Substitutions in a minibinder against the UPF0235 protein EL18_02917

The target is the UPF0235 protein EL18_02917 from Nitratireductor.

Target sequence: MAEGGFFTICSEGIRVRIRVTPKAARDAIGSVEGVGGEEVWLKARVRAVPEDGRANRALEKLLAKTFHVAKSDIAIESGQTSRRKVVLIRGNRDVLAQTCMSFAEASG

Starting binder sequence: QPSARSRYLEQLLRQLLRLLNRAMESAQRLAAEAESTSDPRERRRLINQAIANAALVFRLESQIRRVQRRRNRARSRERGRERRRRQ

Computed backbone of the complex, before any changes:
């Protein structure tokens, strides 16, 4: 079951459902979207254009910085060409989950 | 009927409490594993992880208190609106 509606804890770390907005004014993690709906997403904005994997690489860099992990600990598992992605973040599951909960708190 | 915001805050609080319990259990498990590990480097790594999880408990307790206050305020506003509607 998703722990905050937008992420789940797994053996390697966490899986996060992320909705990406490319060509944004700046790179940033935004609010939690879809509260009250069937699917809940963590919004992310990247300046990079959505071509040649640039938005994906920018997202990986942003997530690595946000969750304090190496870029190699970030894997986009689905949605490579979609704004709606499932991303695996490897690391200490409890620490990573708490970071997700801080975004959930900020959205409430 | 609680508002969508109140329901969100209640769900968030339940999830934070579950994570708090997980962090405490993980800290205990990592410490116990470190005691049974003979390699000094691996033992140190496990102890550091246990300490990190114990520190996380502190942060979660603070977060829980903030969310509780928000939930209480949201419920108070809902009760006030209900009383006004019934008058």
């Amino acid at each position: 079951m998703a722990e905050g509606g937008f992420f789940t804890i797994c053996s390697e770390g966490i899986r996060v459902r992320i909705r990406v907005t490319p060509k944004a004014a700046r790179d940033a993690i935004g609010s939690v979207e879809g509260v009250g709906g069937e699917e809940v997403w963590l919004k992310a904005r990247v300046r990079a254009v959505p071509e040649d994997g640039r938005a994906n690489r920018a997202l990986e860099k942003l997530l690595a910085k946000t969750f304090h992990v190496a870029k190699s600990d970030i894997a986009i598992e689905s949605g490579q060409t979609s704004r709606r992605k499932v991303v695996l973040i490897r690391g200490n599951r409890d620490v990573l989950a708490q970071t997700c909960m801080s975004f959930a708190e900020a959205s409430g | 009927q609680p508002s969508a915001r109140s329901r969100y805050l209640e769900q968030l609080l339940r999830q934070l409490l579950r994570l708090l319990n997980r962090a405490m259990e993980s800290a205990q498990r990592l410490a116990a594993e470190a005691e049974s590990t003979s390699d000094p480097r691996e033992r140190r790594r496990l102890i550091n992880q246990a300490i990190a999880n114990a520190a996380l408990v502190f942060r979660l307790e603070s977060q829980i208190r903030r969310v509780q206050r928000r939930r209480n305020r949201a419920r108070s506003r809902e009760r006030g609106r209900e009383r006004r509607r019934r008058q």

All structures and outcomes here are computational predictions, and no affinity was measured.

1. The starting binder, as the first incumbent (the best design so far), received L19F+A52L. Its L19, in helix 1, lay against target D94, A97 and Q98, while A52, in helix 2, had no stable contact. Predicted affinity fell sharply. F19 reached target E3, F7, I9, A97 and M101, L52 found no partner, and binder N53 lost its hydrogen bond to target D94. The ring may have disturbed the fit, although the substitutions were not separated.

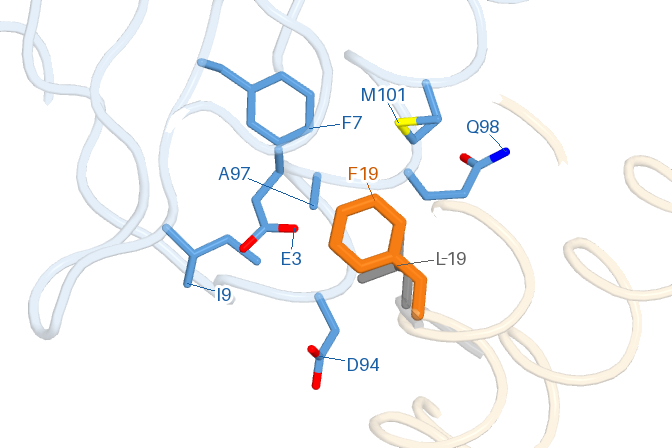
L19F near target F7, I9, D94, A97 and M101, with the old side chain gray, the new one orange and target residues blue. In every panel, a dashed line is a polar contact in that particular model; a bond that most other predictions lack is treated as absent in the text.

2. R18M+Q63M replaced a helix 1 arginine that grazed target E3 and a helix 2 glutamine hydrogen-bonded to target Q98, E105 and the M101 backbone. A large decrease in predicted affinity followed. M18 had no lasting contact, and M63 rested on target M101 and S102. Methionine cannot reproduce the amide's hydrogen bonds, which plausibly contributed.

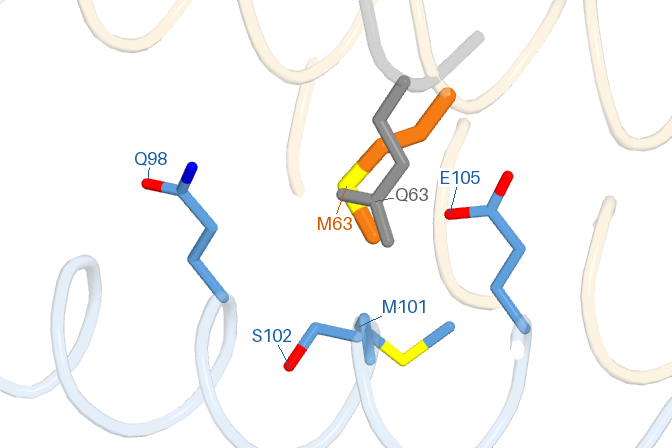
Q63M with target Q98, M101, S102 and E105.

3. Y8N+L19F again altered the leucine beside target D94, A97 and Q98, along with a helix 1 tyrosine that contacted target V35 and G108 and hydrogen-bonded to the A104 backbone. Predicted affinity dropped steeply, and no reliable binding arrangement emerged. Asparagine lacks tyrosine's reach and broad surface, but either substitution could have been responsible.

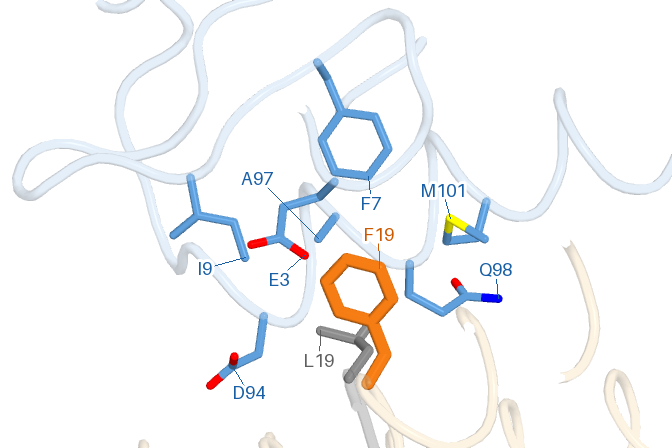
L19F among target E3, F7, I9, D94, A97, Q98 and M101.

4. In L16N+L56R, the helix 1 leucine had touched target M101, and the helix 2 leucine had lain across target D94, V95 and Q98. The result was a large fall in predicted affinity. The binder could not be placed with confidence, perhaps because polar groups replaced nonpolar packing on both helices.

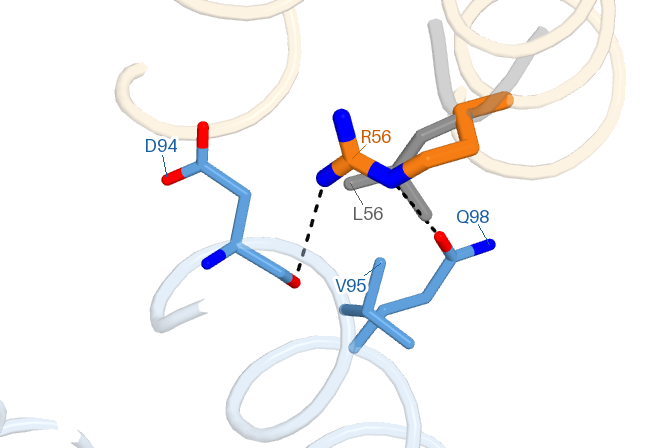
L56R beside target D94, V95 and Q98.

5. R18M+S26D changed the arginine that skimmed target E3 and a helix 1 serine hydrogen-bonded to target D94. Predicted affinity rose, and this design became the incumbent. M18 settled against target M1, while D26 formed a salt bridge with target R93 and touched the like-charged D94. Binder A23 also met D94, though binder R22 lost its salt bridge there. Pairing with R93 may have outweighed the repulsion, but neither substitution was tested alone.

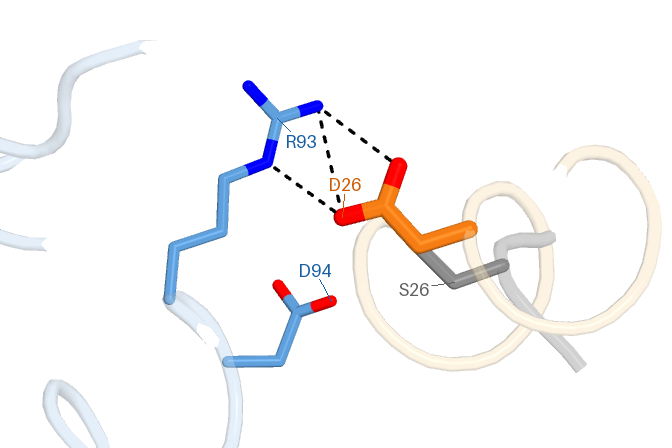
S26D next to target R93 and D94.

6. L19E put a carboxylate in place of the leucine resting on target D94, A97 and Q98. Predicted affinity decreased greatly, leaving no dependable model of the complex. Burying a negative charge near the acidic D94 was probably costly.

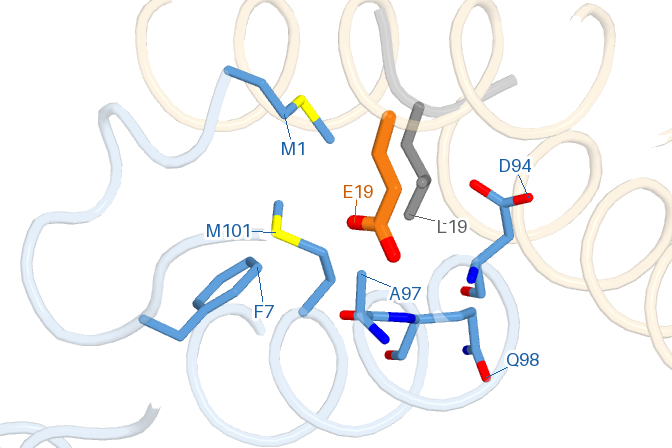
L19E overlaid on the earlier design's pose, with target D94, A97, Q98 and M101.

7. R29W+R66P replaced a helix 1 arginine near the like-charged target R93 and a helix 2 arginine salt-bridged to target E105. Predicted affinity fell a long way, and the binder's position became uncertain. Proline removes that charge pair and tends to break helices, making it the likelier cause, although the tryptophan's effect is unknown.

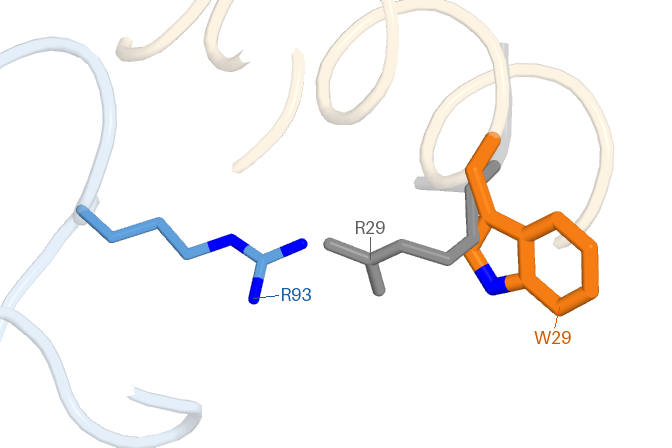
R29W near target R93, superimposed on the earlier design's pose.

8. R22W+N53T involved the helix 1 arginine lying on target I9 and D94, close to R93, and the helix 2 asparagine hydrogen-bonded to target N92 and D94. There was a steep decrease in predicted affinity. Both new residues only brushed D94, and binder Q63 lost its hydrogen bond to target Q98. A poorly fitting ring and the loss of the asparagine's bonds may both have mattered.

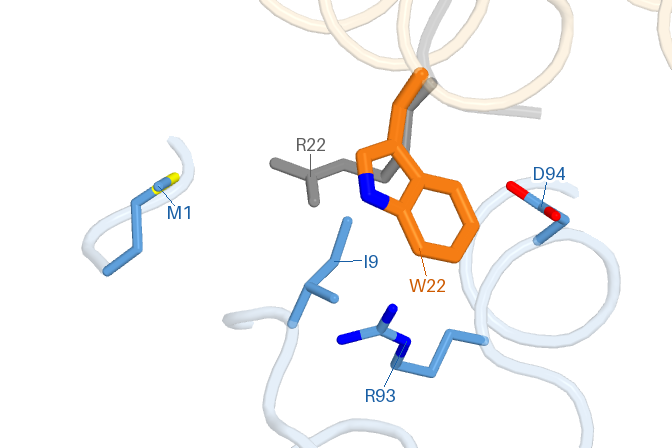
R22W with target M1, I9, R93 and D94.

9. R22L alone changed the arginine that touched target I9 and D94 near R93. Predicted affinity fell. L22 kept both packing partners, and binder R5 gained a hydrogen bond to the target G108 backbone, so the contacts did not explain the loss. Arginine's positive charge may have offered a general advantage beside D94.

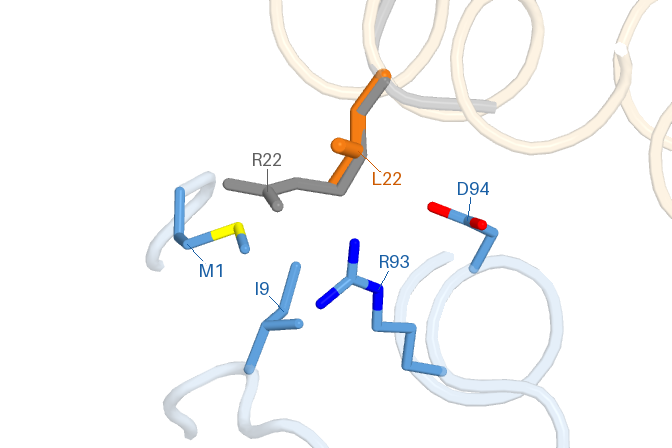
R22L with target M1, I9, R93 and D94.

10. L16F+L19Q altered the leucines that met target M101 and the D94, A97 and Q98 patch, respectively. Predicted affinity decreased sharply, and modelling yielded no convincing complex. Extra bulk at position 16, polarity at position 19, or both may have spoiled the packing.

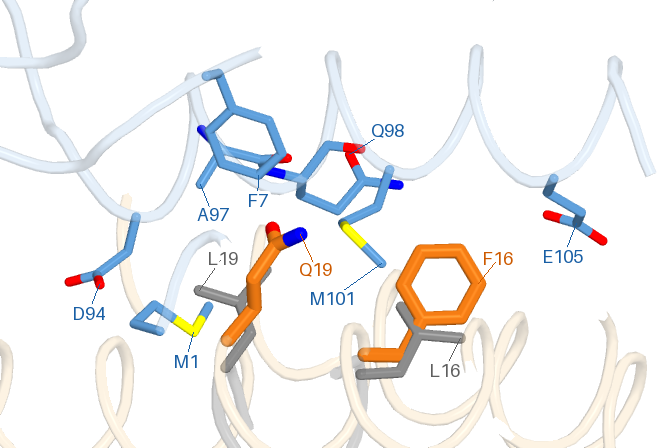
L19Q and L16F laid onto the earlier design's pose, near target D94, A97, Q98 and M101.

11. R22F placed a phenyl ring where arginine had lain against target I9 and D94. The fall in predicted affinity was large. F22 only grazed target E3 and D94 and no longer rested on I9. Together with the leucine and tryptophan variants, this suggested that the site favored a flexible, charged side chain and accommodated rigid rings especially poorly.

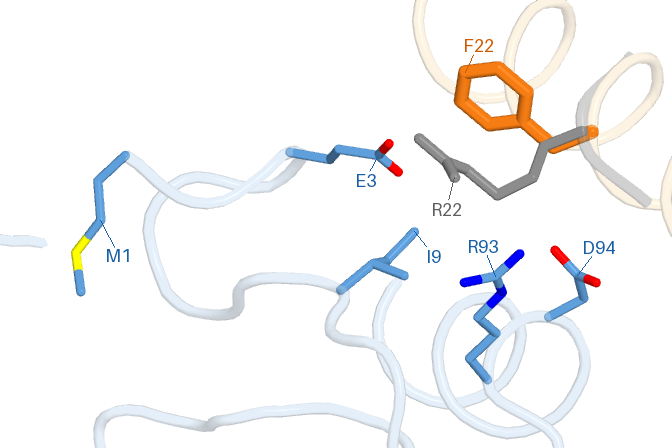
R22F among target M1, E3, I9, R93 and D94.

12. Q15E+L56M changed a helix 1 glutamine, which hydrogen-bonded to the target E3 backbone and touched M101, and the leucine on target D94, V95 and Q98. Predicted affinity dropped substantially. M56 retained the leucine's partners, whereas E15 made only glancing contact with target M1, A2 and M101. Glutamate lacks the amide's hydrogen-bond donor and brings negative charge near E3, so it was the more plausible, though unproven, cause.

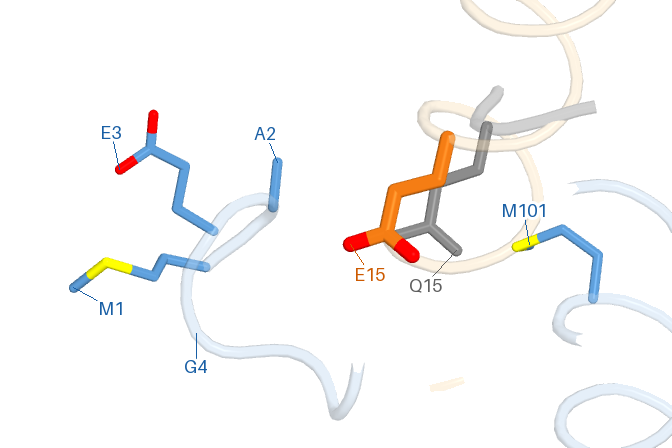
Q15E with target M1, A2, E3, G4 and M101.

13. L30Y introduced tyrosine at a helix 1 position with no consistent target contact. Predicted affinity increased, and the substitution joined R18M+S26D in the incumbent. Y30 itself only brushed target N92, but binder Q49 gained a hydrogen bond to that residue. The benefit may therefore have been indirect, with the ring helping to position a neighbor.

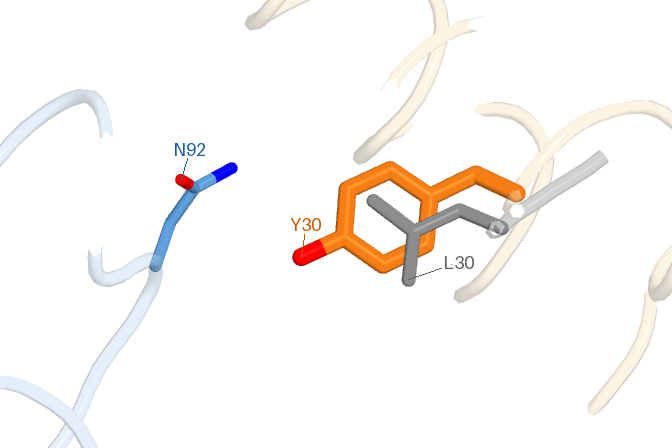
L30Y beside target N92.

14. A52L enlarged the helix 2 alanine that now lightly touched target N92. Predicted affinity was essentially unchanged, and the incumbent was kept. L52 skimmed target N92 and V95, apparently finding room at the interface's edge without much surface to bury.

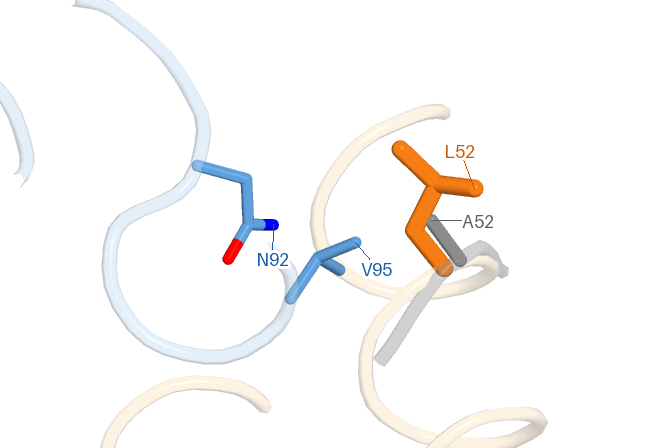
A52L near target N92 and V95.

15. L19F, this time alone, replaced the leucine on target D94, A97 and Q98. Predicted affinity decreased. F19 left that patch for target E3, F7, I9 and M101, and binder R22 lost its packing on D94. The new contacts seemingly could not compensate for leucine's fit against the target helix, consistent with the losses in every other variant at this position.

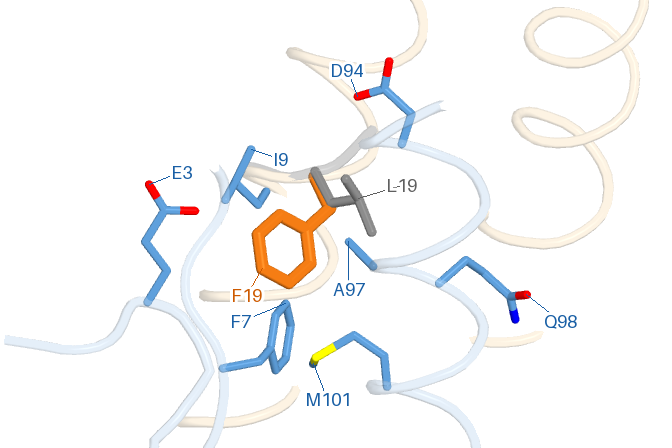
L19F among target E3, F7, I9, D94, A97, Q98 and M101.

16. Q15N+L56A shortened both the glutamine that contacted target E3 and M101 and the leucine covering target D94, V95 and Q98. Predicted affinity fell heavily, with no trustworthy placement of the binder. Asparagine may have been too short to reach the E3 backbone, and alanine may have left a gap, but their effects could not be distinguished.

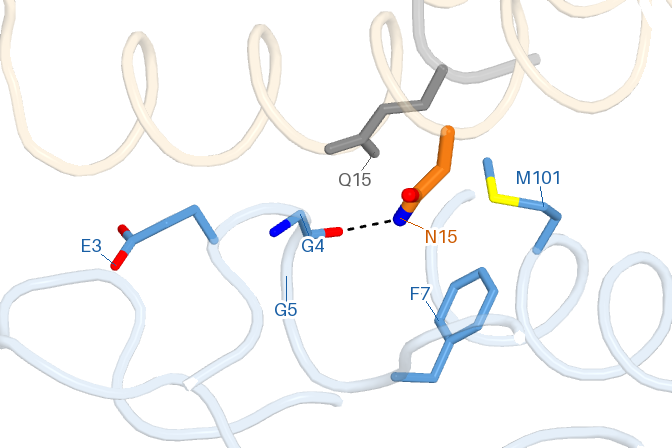
Q15N with target E3, G4, G5, F7 and M101.

The best design overall came from trial 13 and carried R18M+S26D+L30Y. Its interface was modelled with confidence, and its predicted affinity was far higher than that of the starting binder.

Final binder sequence: QPSARSRYLEQLLRQLLMLLNRAMEDAQRYAAEAESTSDPRERRRLINQAIANAALVFRLESQIRRVQRRRNRARSRERGRERRRRQ

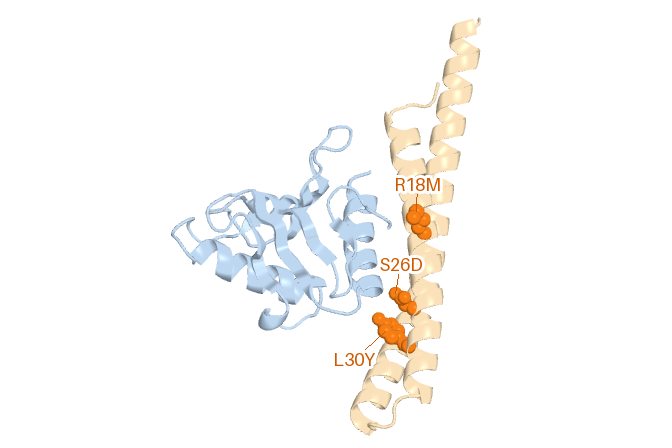
The final complex, with the target pale blue, the binder pale orange and side chains that differ from the start shown as orange spheres.

The predictions favored a binder that covered the target helix from R93 to E105 with aliphatic side chains. Binder L12, L16, L19, L56 and L60 supplied this packing, with the most direct evidence for leucine at position 19. Around them, the preferred design kept polar groups able to reach specific target partners: Y8 to the A104 backbone, Q15 to the E3 backbone, N53 to N92 and D94, Q63 to Q98, M101 and E105, and R66 to E105. Support for these came from modelled contacts and paired substitutions, so their individual importance remained uncertain.

Near target N92, R93 and D94, the predictions favored keeping binder R22, adding tyrosine at position 30, and placing aspartate at position 26 together with methionine at position 18. They disfavored an acidic or aromatic residue at position 19 and hydrophobic replacements at position 22. Less conclusively, they argued against proline in helix 2 and against removing the hydrogen-bonding amides at positions 15, 53 and 63.